# A nanobody against the E. coli Bdm homolog

The starting design is a 116-residue nanobody that sits against a helical surface of the protein bdm homolog from Escherichia coli O157:H7.

Target sequence: MFTYYQAENSTAEPALVNAIEQGLRAEHGVVTEDDILMELTKWVEASDNDILSDIYQQTINYVVSGQHPTL

Starting design: QLQLVESGGGLVQAGGSMRLSCAASGTFDIFWMGWHRQAPGKQRELVAKIVRSTTDYDDSVKGRFTISRDNTKNTVYLQMNSLKVEDTAVYYCAASLRYDPRRRYWGQGTQVTVSS

Backbone model:
């Protein structure tokens, strides 16, 4: 988790998705958008921090909107 | 407000099968759906969860239970096979909305009783 990243541009969401994708790929090989979304739901559920939860929600919306190129 | 309605519970013999259904009210943008269960004296625990096409299962039900979702009806199903007495619990449907994934909505619960 890169909590010191600034949200002034769209690079925070791609970086988070790439980190999740890399972790899932190392474990399972093939990673889909739906796998990334499932992982984000777990992160949202585990979070006690409103700032992190907002970042995770923004990342979900980023993925659902189809903006991430590597999916 | 989103409402979830479970059906399909009841009494079943060990080794048997049962299918639960849960329908979501209205035209809400449902993000994930799932099933939790609560046995007497225990905390509510996740059984199965589905996000679009990806599923996740508690280890205790893997290979025996299958979650599926009909997005045209906002309905989720739980097919339970090879049922055991320890599967006895109240089963709750759960869901979240896409715009507020932190908030969970719960159904009223349906009793599943597995007799030996």
């Amino acid at each position: 988790m890169f909590t010191y990243y600034q949200a002034e541009n769209s690079t925070a969401e791609p970086a988070l998705v790439n980190a999740i994708e890399q972790g899932l790929r190392a474990e399972h090989g093939v990673v889909t958008e739906d796998d990334i979304l499932m992982e984000l739901t777990k992160w949202v559920e585990a979070s006690d921090n409103d700032i992190l939860s907002d970042i995770y929600q923004q990342t979900i919306n980023y993925v659902v909107s189809g903006q991430h190129p590597t999916l | 407000q989103l409402q979830l309605v479970e059906s399909g519970g009841g009494l079943v013999q060990a080794g048997g099968s049962m299918r639960l259904s849960c329908a979501a009210s209205g035209t809400f943008d449902i993000f994930w759906m799932g099933w939790h269960r609560q046995a007497p004296g225990k905390q509510r625990e996740l059984v199965a969860k589905i996000v679009r096409s990806t599923t996740d299962y508690d280890d205790s039900v893997k290979g025996r239970f299958t979650i599926s979702r009909d997005n045209t009806k906002n309905t989720v199903y739980l097919q339970m096979n090879s049922l055991k007495v320890e599967d006895t619990a109240v089963y709750y449907c759960a869901a979240s909305l896409r715009y507020d994934p932190r908030r969970r909505y719960w159904g009223q619960g349906t009793q599943v009783t597995v007799s030996s």

Numbering runs sequentially along each chain, with no antibody scheme. The binder's CDR2 loop lies along the target from E33 to E45, pairing with charged residues and covering L37 and M38. CDR1 rests near target T41, while CDR3 reaches target V44 and the stretch from D50 to V64.

However plausible they look, all structures and binding effects here are computed, not measured. Each candidate edits the running best binder, initially the starting design.

## CDR2 and its surroundings

Candidate 1 is S to N at position 53, where the serine hydrogen-bonds to target D34 through both backbone and side chain. How would you characterise the predicted binding?

Result: Probably impaired, so the starting design stays. N53 keeps only the backbone bond, and binder T54 loses its hydrogen bonds to target D35. The larger side chain may unsettle this turn.

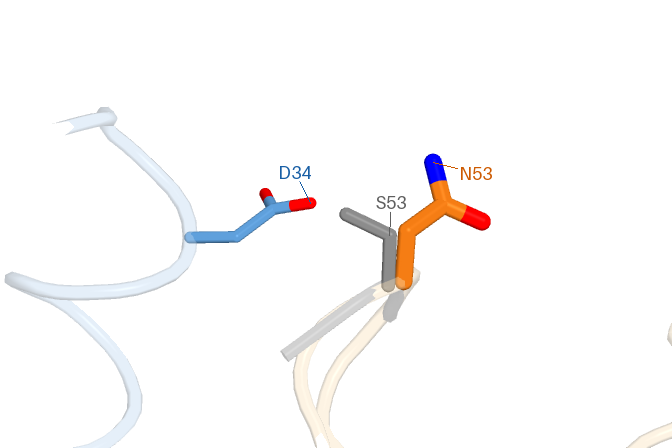
S to N at position 53, with the old side chain gray, the new one orange and target D34 blue. These views use one predicted model apiece and draw its polar contacts as dashes; the text goes by what most predictions agree on, which may be fewer bonds.

Candidate 2 combines K to V at position 49 with I to F at position 50. K49 touches target M38, hydrogen-bonds to T41 and forms a salt bridge with E45, while I50 grazes M38. Is predicted binding weaker or stronger?

Result: Far weaker, with no reliable placement on the target. Valine cannot make lysine's polar contacts, a plausible cause, though the phenylalanine may contribute.

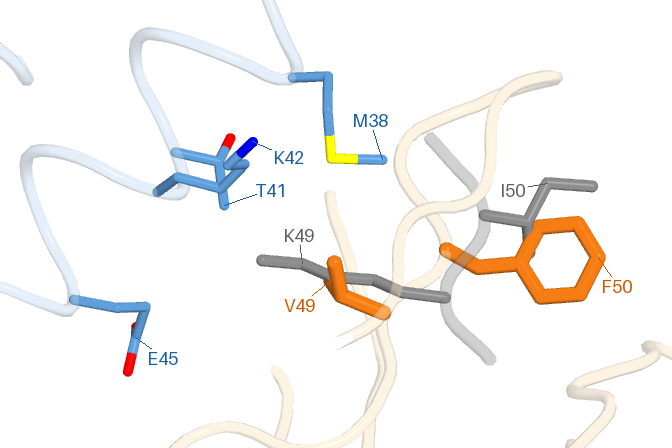
K to V at position 49 and I to F at position 50, near target M38, T41, K42 and E45.

Candidate 3 makes V to I at position 51 and R to V at position 104. V51 rests against target L37 and M38, and R104 brushes E45. Does the modelled complex tighten or loosen?

Result: It loosens, and its arrangement is uncertain. Isoleucine may crowd a snug site, but the two effects cannot be separated.

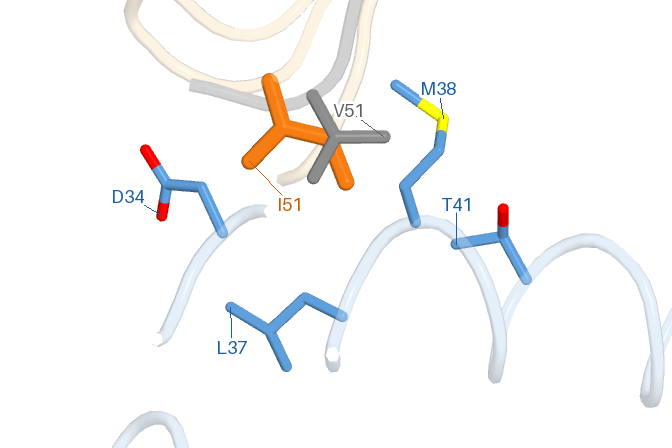
V to I at position 51, near target D34, L37, M38 and T41.

Candidate 4 makes R to K at position 52, T to N at 54, T to Q at 55 and R to H at 102. R52 pairs with target E33 and D34, T54 bonds to D35, T55 skims M38, and R102 pairs with D50. What is the predicted binding outcome?

Result: Greatly impaired binding, without a dependable pose. Lysine keeps the charge but may bridge neighbouring acids less well than arginine's broad tip, one of several possible costs.

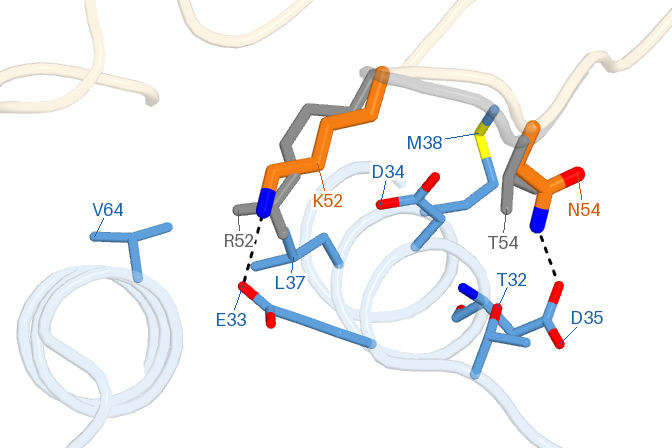
R to K at position 52 and T to N at position 54, with target residues including E33, D34 and D35.

Candidate 5 makes R to H at position 52 and T to W at position 55. R52 bridges target E33 and D34 and leans on L37, while T55 hardly reaches M38. Weaker or stronger in the prediction?

Result: Much weaker, and no clear binding mode emerges. Short, mostly neutral histidine probably cannot replace the salt bridges, and tryptophan adds considerable bulk.

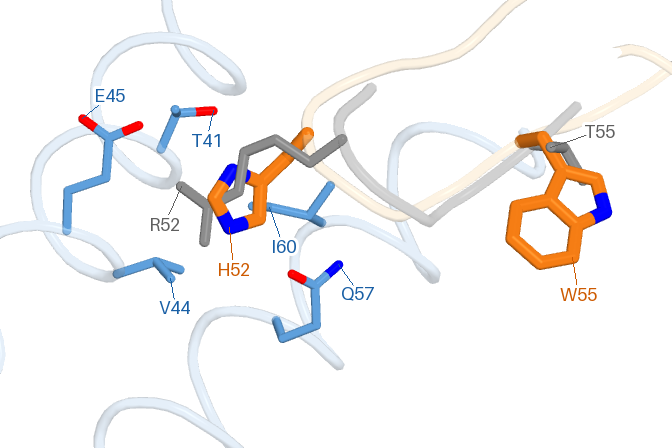
R to H at position 52 and T to W at position 55, with the old binder overlaid on the new pose near target T41, V44 and E45.

Candidate 6 makes F to Y at position 31 and V to M at position 51. F31 contacts target L37, T41 and I60, and V51 contacts L37 and M38. Do these edits tighten or loosen the computed complex?

Result: They loosen it greatly, leaving the contacts unresolved. This largely nonpolar patch may accommodate the added hydroxyl or the longer methionine poorly.

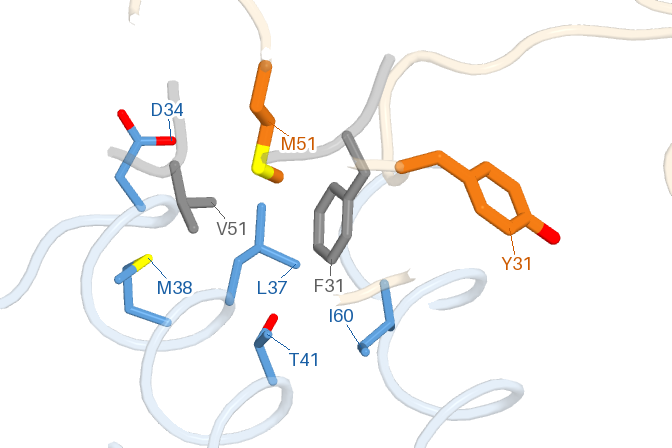
F to Y at position 31 and V to M at position 51, near target L37, M38, T41 and I60.

Candidate 7 makes F to S at position 28, R to G at 52, T to S at 55 and D to T at 56. F28 has no lasting contact, and T55 grazes target M38. R52 pairs with target E33 and D34, and D56 with K42. How is binding predicted to fare?

Result: It is severely impaired, with no trustworthy pose. Removing both charged side chains is a likely contributor.

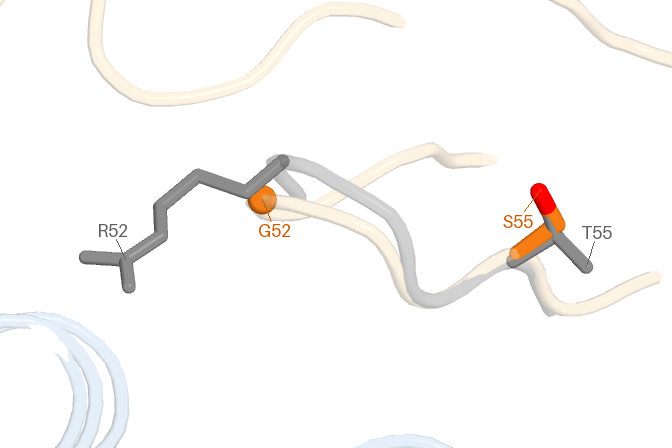
R to G at position 52 and T to S at position 55, with the old binder overlaid on the new pose and no target residue near enough to draw.

Candidate 8 makes S to G at position 53 and R to E at position 104. The serine hydrogen-bonds to target D34, and the arginine lightly touches E45. Is expected binding weaker or stronger?

Result: Weaker, with an uncertain placement. A lost hydroxyl or extra negative charge might matter in this background. The starting design remains the running best.

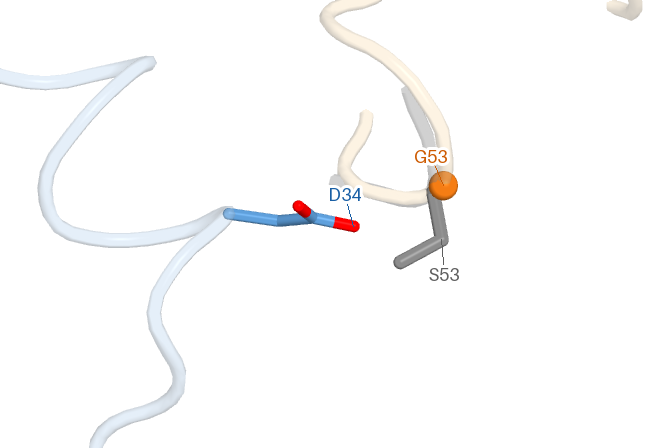
S to G at position 53, beside target D34.

## CDR3 and CDR1

Candidate 9 makes W to I at position 32 and P to V at position 101. W32 lies against target T41, and P101 against Q57 and I60. In the model, does the complex tighten or loosen?

Result: It tightens, and both edits carry forward. I32 still meets target T41, while V101 contacts V44 and I60. Binder V101 and R98 gain backbone hydrogen bonds to target Q57, although R102 loses its salt bridge to D50. Replacing proline frees a backbone NH and may let the loop settle, but neither edit is tested alone.

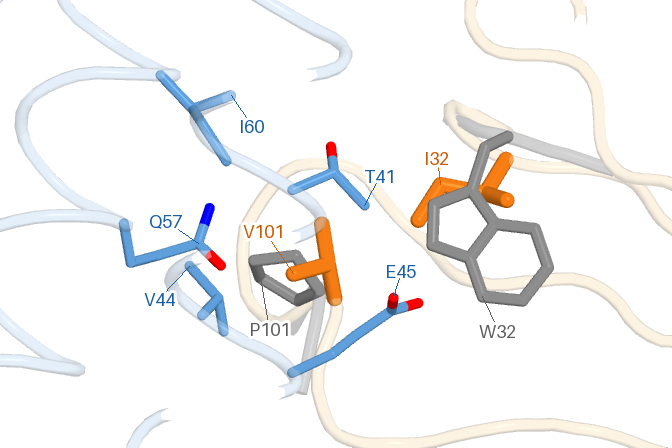
P to V at position 101 and W to I at position 32, near target T41, V44, Q57 and I60.

Candidate 10 is R to T at position 98. The arginine touches target V64 and has a backbone hydrogen bond with Q57. How would you describe the predicted effect?

Result: Improved binding, and T98 joins the running best. Threonine keeps the same contacts, so they do not explain the gain.

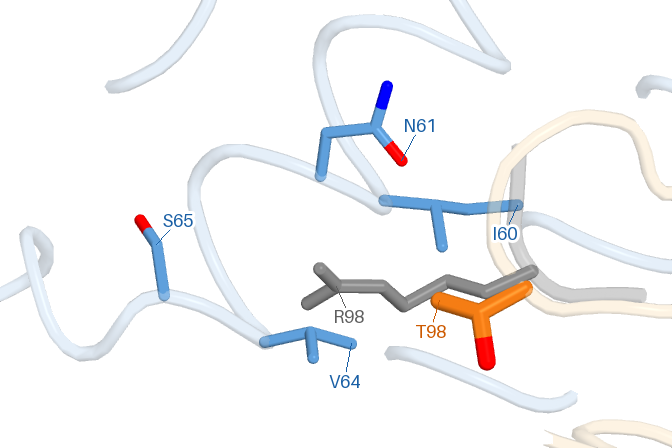
R to T at position 98, near target I60, N61, V64 and S65.

## Across the three loops

Candidate 11 makes F to L at position 31, S to G at 53, T to A at 54 and R to E at 104. F31 touches target L37 and I60. Binder S53 bonds to target D34, T54 bonds to D34 and D35, and R104 now pairs with E45. Is modelled binding weaker or stronger?

Result: Stronger, and all four edits are kept. G53 retains the backbone bond to target D34, A54 rests on D34 and M38, and binder K49 regains its hydrogen bond to T41. L31 makes only glancing contact, and E104 nothing steady. With so much contact lost, the gain has no clear explanation. The edits at 53 and 104 fare worse in candidate 8, so their effect seems to depend on context.

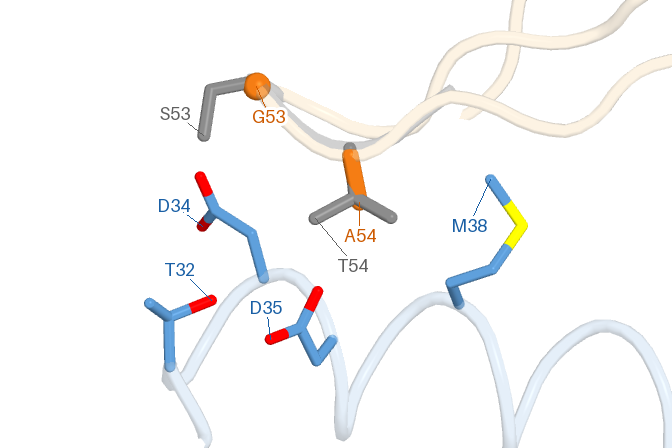
T to A at position 54 and S to G at position 53, near target T32, D34, D35 and M38.

Candidate 12 makes L to R at position 31, A to H at 54, D to E at 56 and V to E at 101. L31 skims target L37, T41 and I60, and A54 meets D34 and M38. D56 pairs with target K42, and V101 covers V44 and I60. Does the predicted complex tighten or loosen?

Result: It loosens sharply, with no well-defined pose. Placing charges against nonpolar surface is a likely cost.

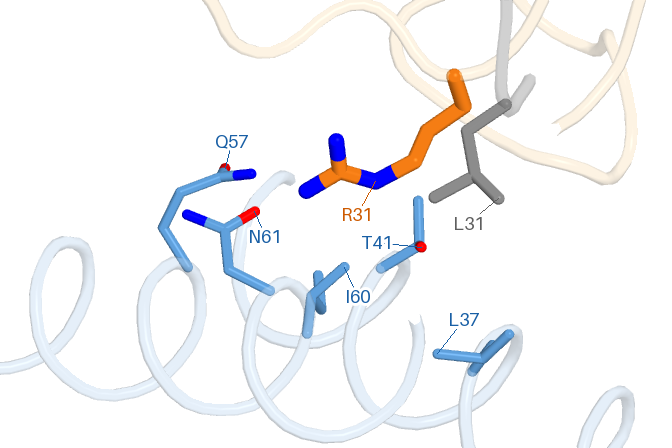
L to R at position 31, near target L37, T41, Q57 and I60.

Candidate 13 makes V to I at position 51, A to T at 54, T to P at 98 and E to R at 104. V51 touches target L37 and M38, A54 touches D34 and M38, and T98 meets Q57 and V64. E104 has no regular partner. What happens to predicted binding?

Result: It is greatly impaired. Yet T54 bonds to target D35, R104 pairs with E45, I51 also reaches D34, and P98 keeps the old contacts. Elsewhere, binder K49 loses its bond to target T41 and R52 leaves L37. Those losses or loop strain may outweigh the additions.

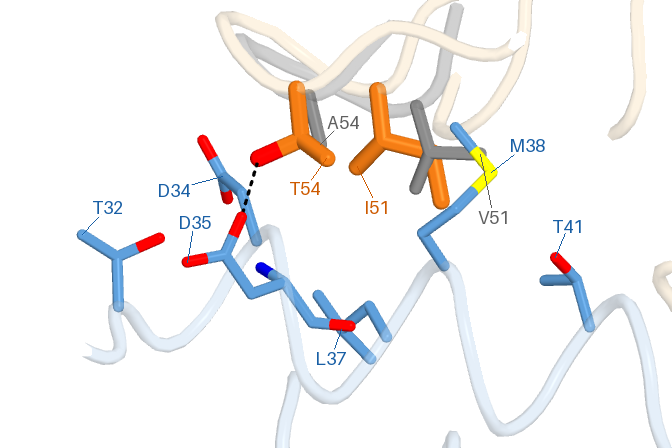
A to T at position 54 and V to I at position 51, near target D34, D35, L37 and M38.

Candidate 14 makes I to W at position 32 and A to T at position 54. I32 rests on target T41, and A54 on D34 and M38. Weaker or stronger, as computed?

Result: Neither. It is about level with the running best, which stays. W32 touches target T41 and T54 adds hydrogen bonds to D35, while binder R102 loses its bond to target S53. Both positions appear tolerant of these residues, unless the effects cancel.

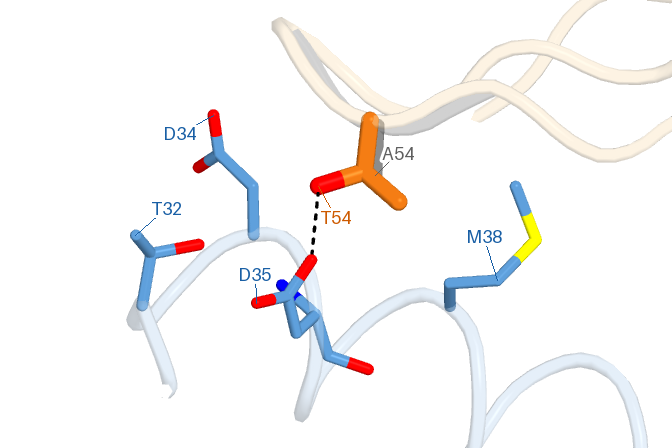
A to T at position 54, near target T32, D34, D35 and M38.

## The surface around target M38

Candidate 15 is K to I at position 49. The lysine lies against target M38, hydrogen-bonds to T41 and pairs with E45. Does this edit tighten or loosen the modelled complex?

Result: It loosens it greatly, and the binder finds no convincing position. This lone edit isolates K49, whose reach and charged tip probably anchor the interface in a way isoleucine cannot.

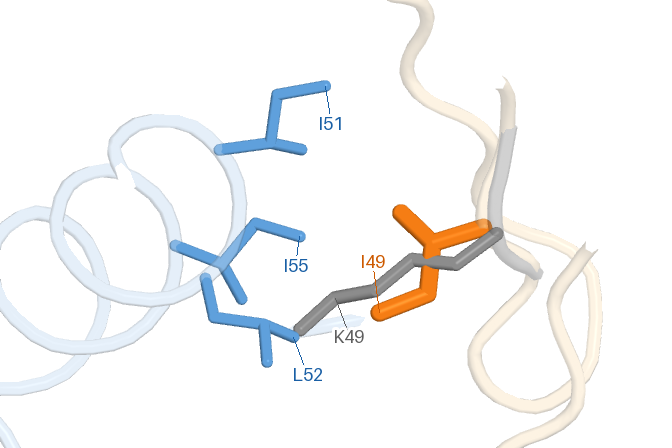
K to I at position 49, with the old binder overlaid on the new pose near target I51, L52 and I55.

Candidate 16 makes I to Q at position 32, V to K at 51, A to N at 54 and D to R at 56. I32 meets target T41. V51, A54 and D56 all touch target M38, and D56 also pairs with K42. How would you characterise the expected binding?

Result: Severely impaired, with no reliable interface. Lysine may bring charge onto the nonpolar patch, and arginine may repel target K42.

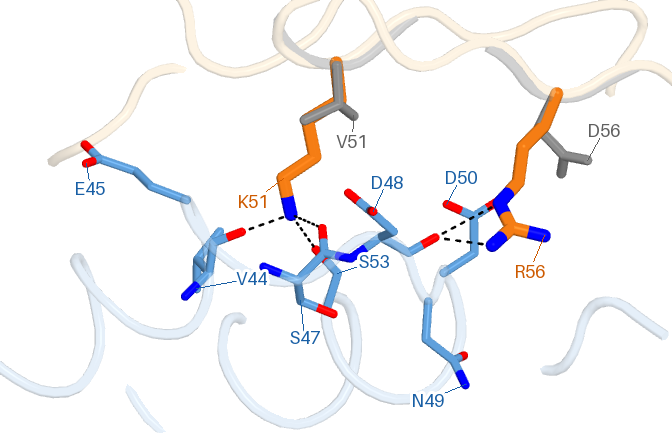
V to K at position 51 and D to R at position 56, with the old binder overlaid on the new pose near target E45, D48 and D50.

Candidate 17 makes V to I at position 51, R to G at 52, A to T at 54 and D to T at 56. V51 and A54 share target M38, R52 bridges E33 and D34, and D56 pairs with K42. Is predicted binding weaker or stronger?

Result: Weaker. I51 keeps valine's contacts and T54 bonds to target D35, but the salt bridges from positions 52 and 56 vanish. Binder K49 loses its bond to target T41, and E104 approaches the like-charged target E45. Poorer charge matching is a plausible cause.

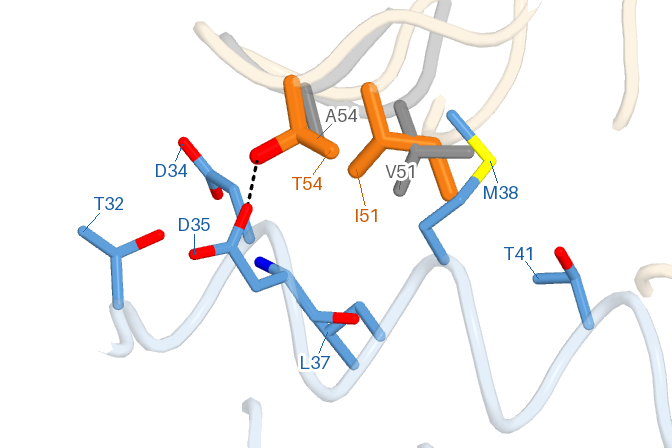
A to T at position 54 and V to I at position 51, beside target D34, D35, L37 and M38.

## What the target wants from a binder

The overall best is candidate 11, predicted to bind far better than the start, with a confidently modelled interface. It carries L31, I32, G53, A54, T98, V101 and E104.

Final design: QLQLVESGGGLVQAGGSMRLSCAASGTFDILIMGWHRQAPGKQRELVAKIVRGATDYDDSVKGRFTISRDNTKNTVYLQMNSLKVEDTAVYYCAASLTYDVRREYWGQGTQVTVSS

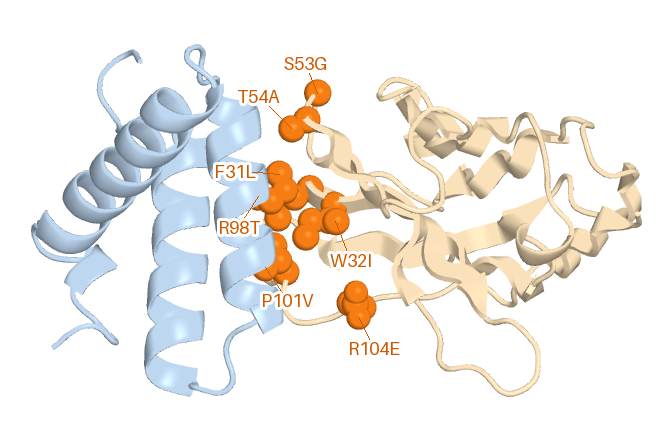
The final complex, with the target pale blue, the binder pale orange and side chains that differ from the start as orange spheres.

The predictions favor a CDR2 that matches the charges around target L37 and M38. The clearest case is a long, positive K49 reaching target T41 and E45. Combined edits also support R52 against target E33 and D34, an acidic D56 against K42, and a compact, nonpolar V51 on the patch itself. Small residues serve at binder positions 53 and 54, where extra hydrogen bonds bring no consistent benefit.

In CDR3, the predictions favor threonine over arginine at position 98 and, less directly, a nonpolar V101 against target V44 and I60, both with backbone bonds to target Q57. Binder Y99 covers target N61 and V64, while R102 meets target V44, S53 and D54.

They argue against stripping or reversing the CDR2 charges, enlarging binder position 51, and placing charges at positions 31 or 101. Apart from K49, these cautions rest on edits made together, so each position's share remains uncertain.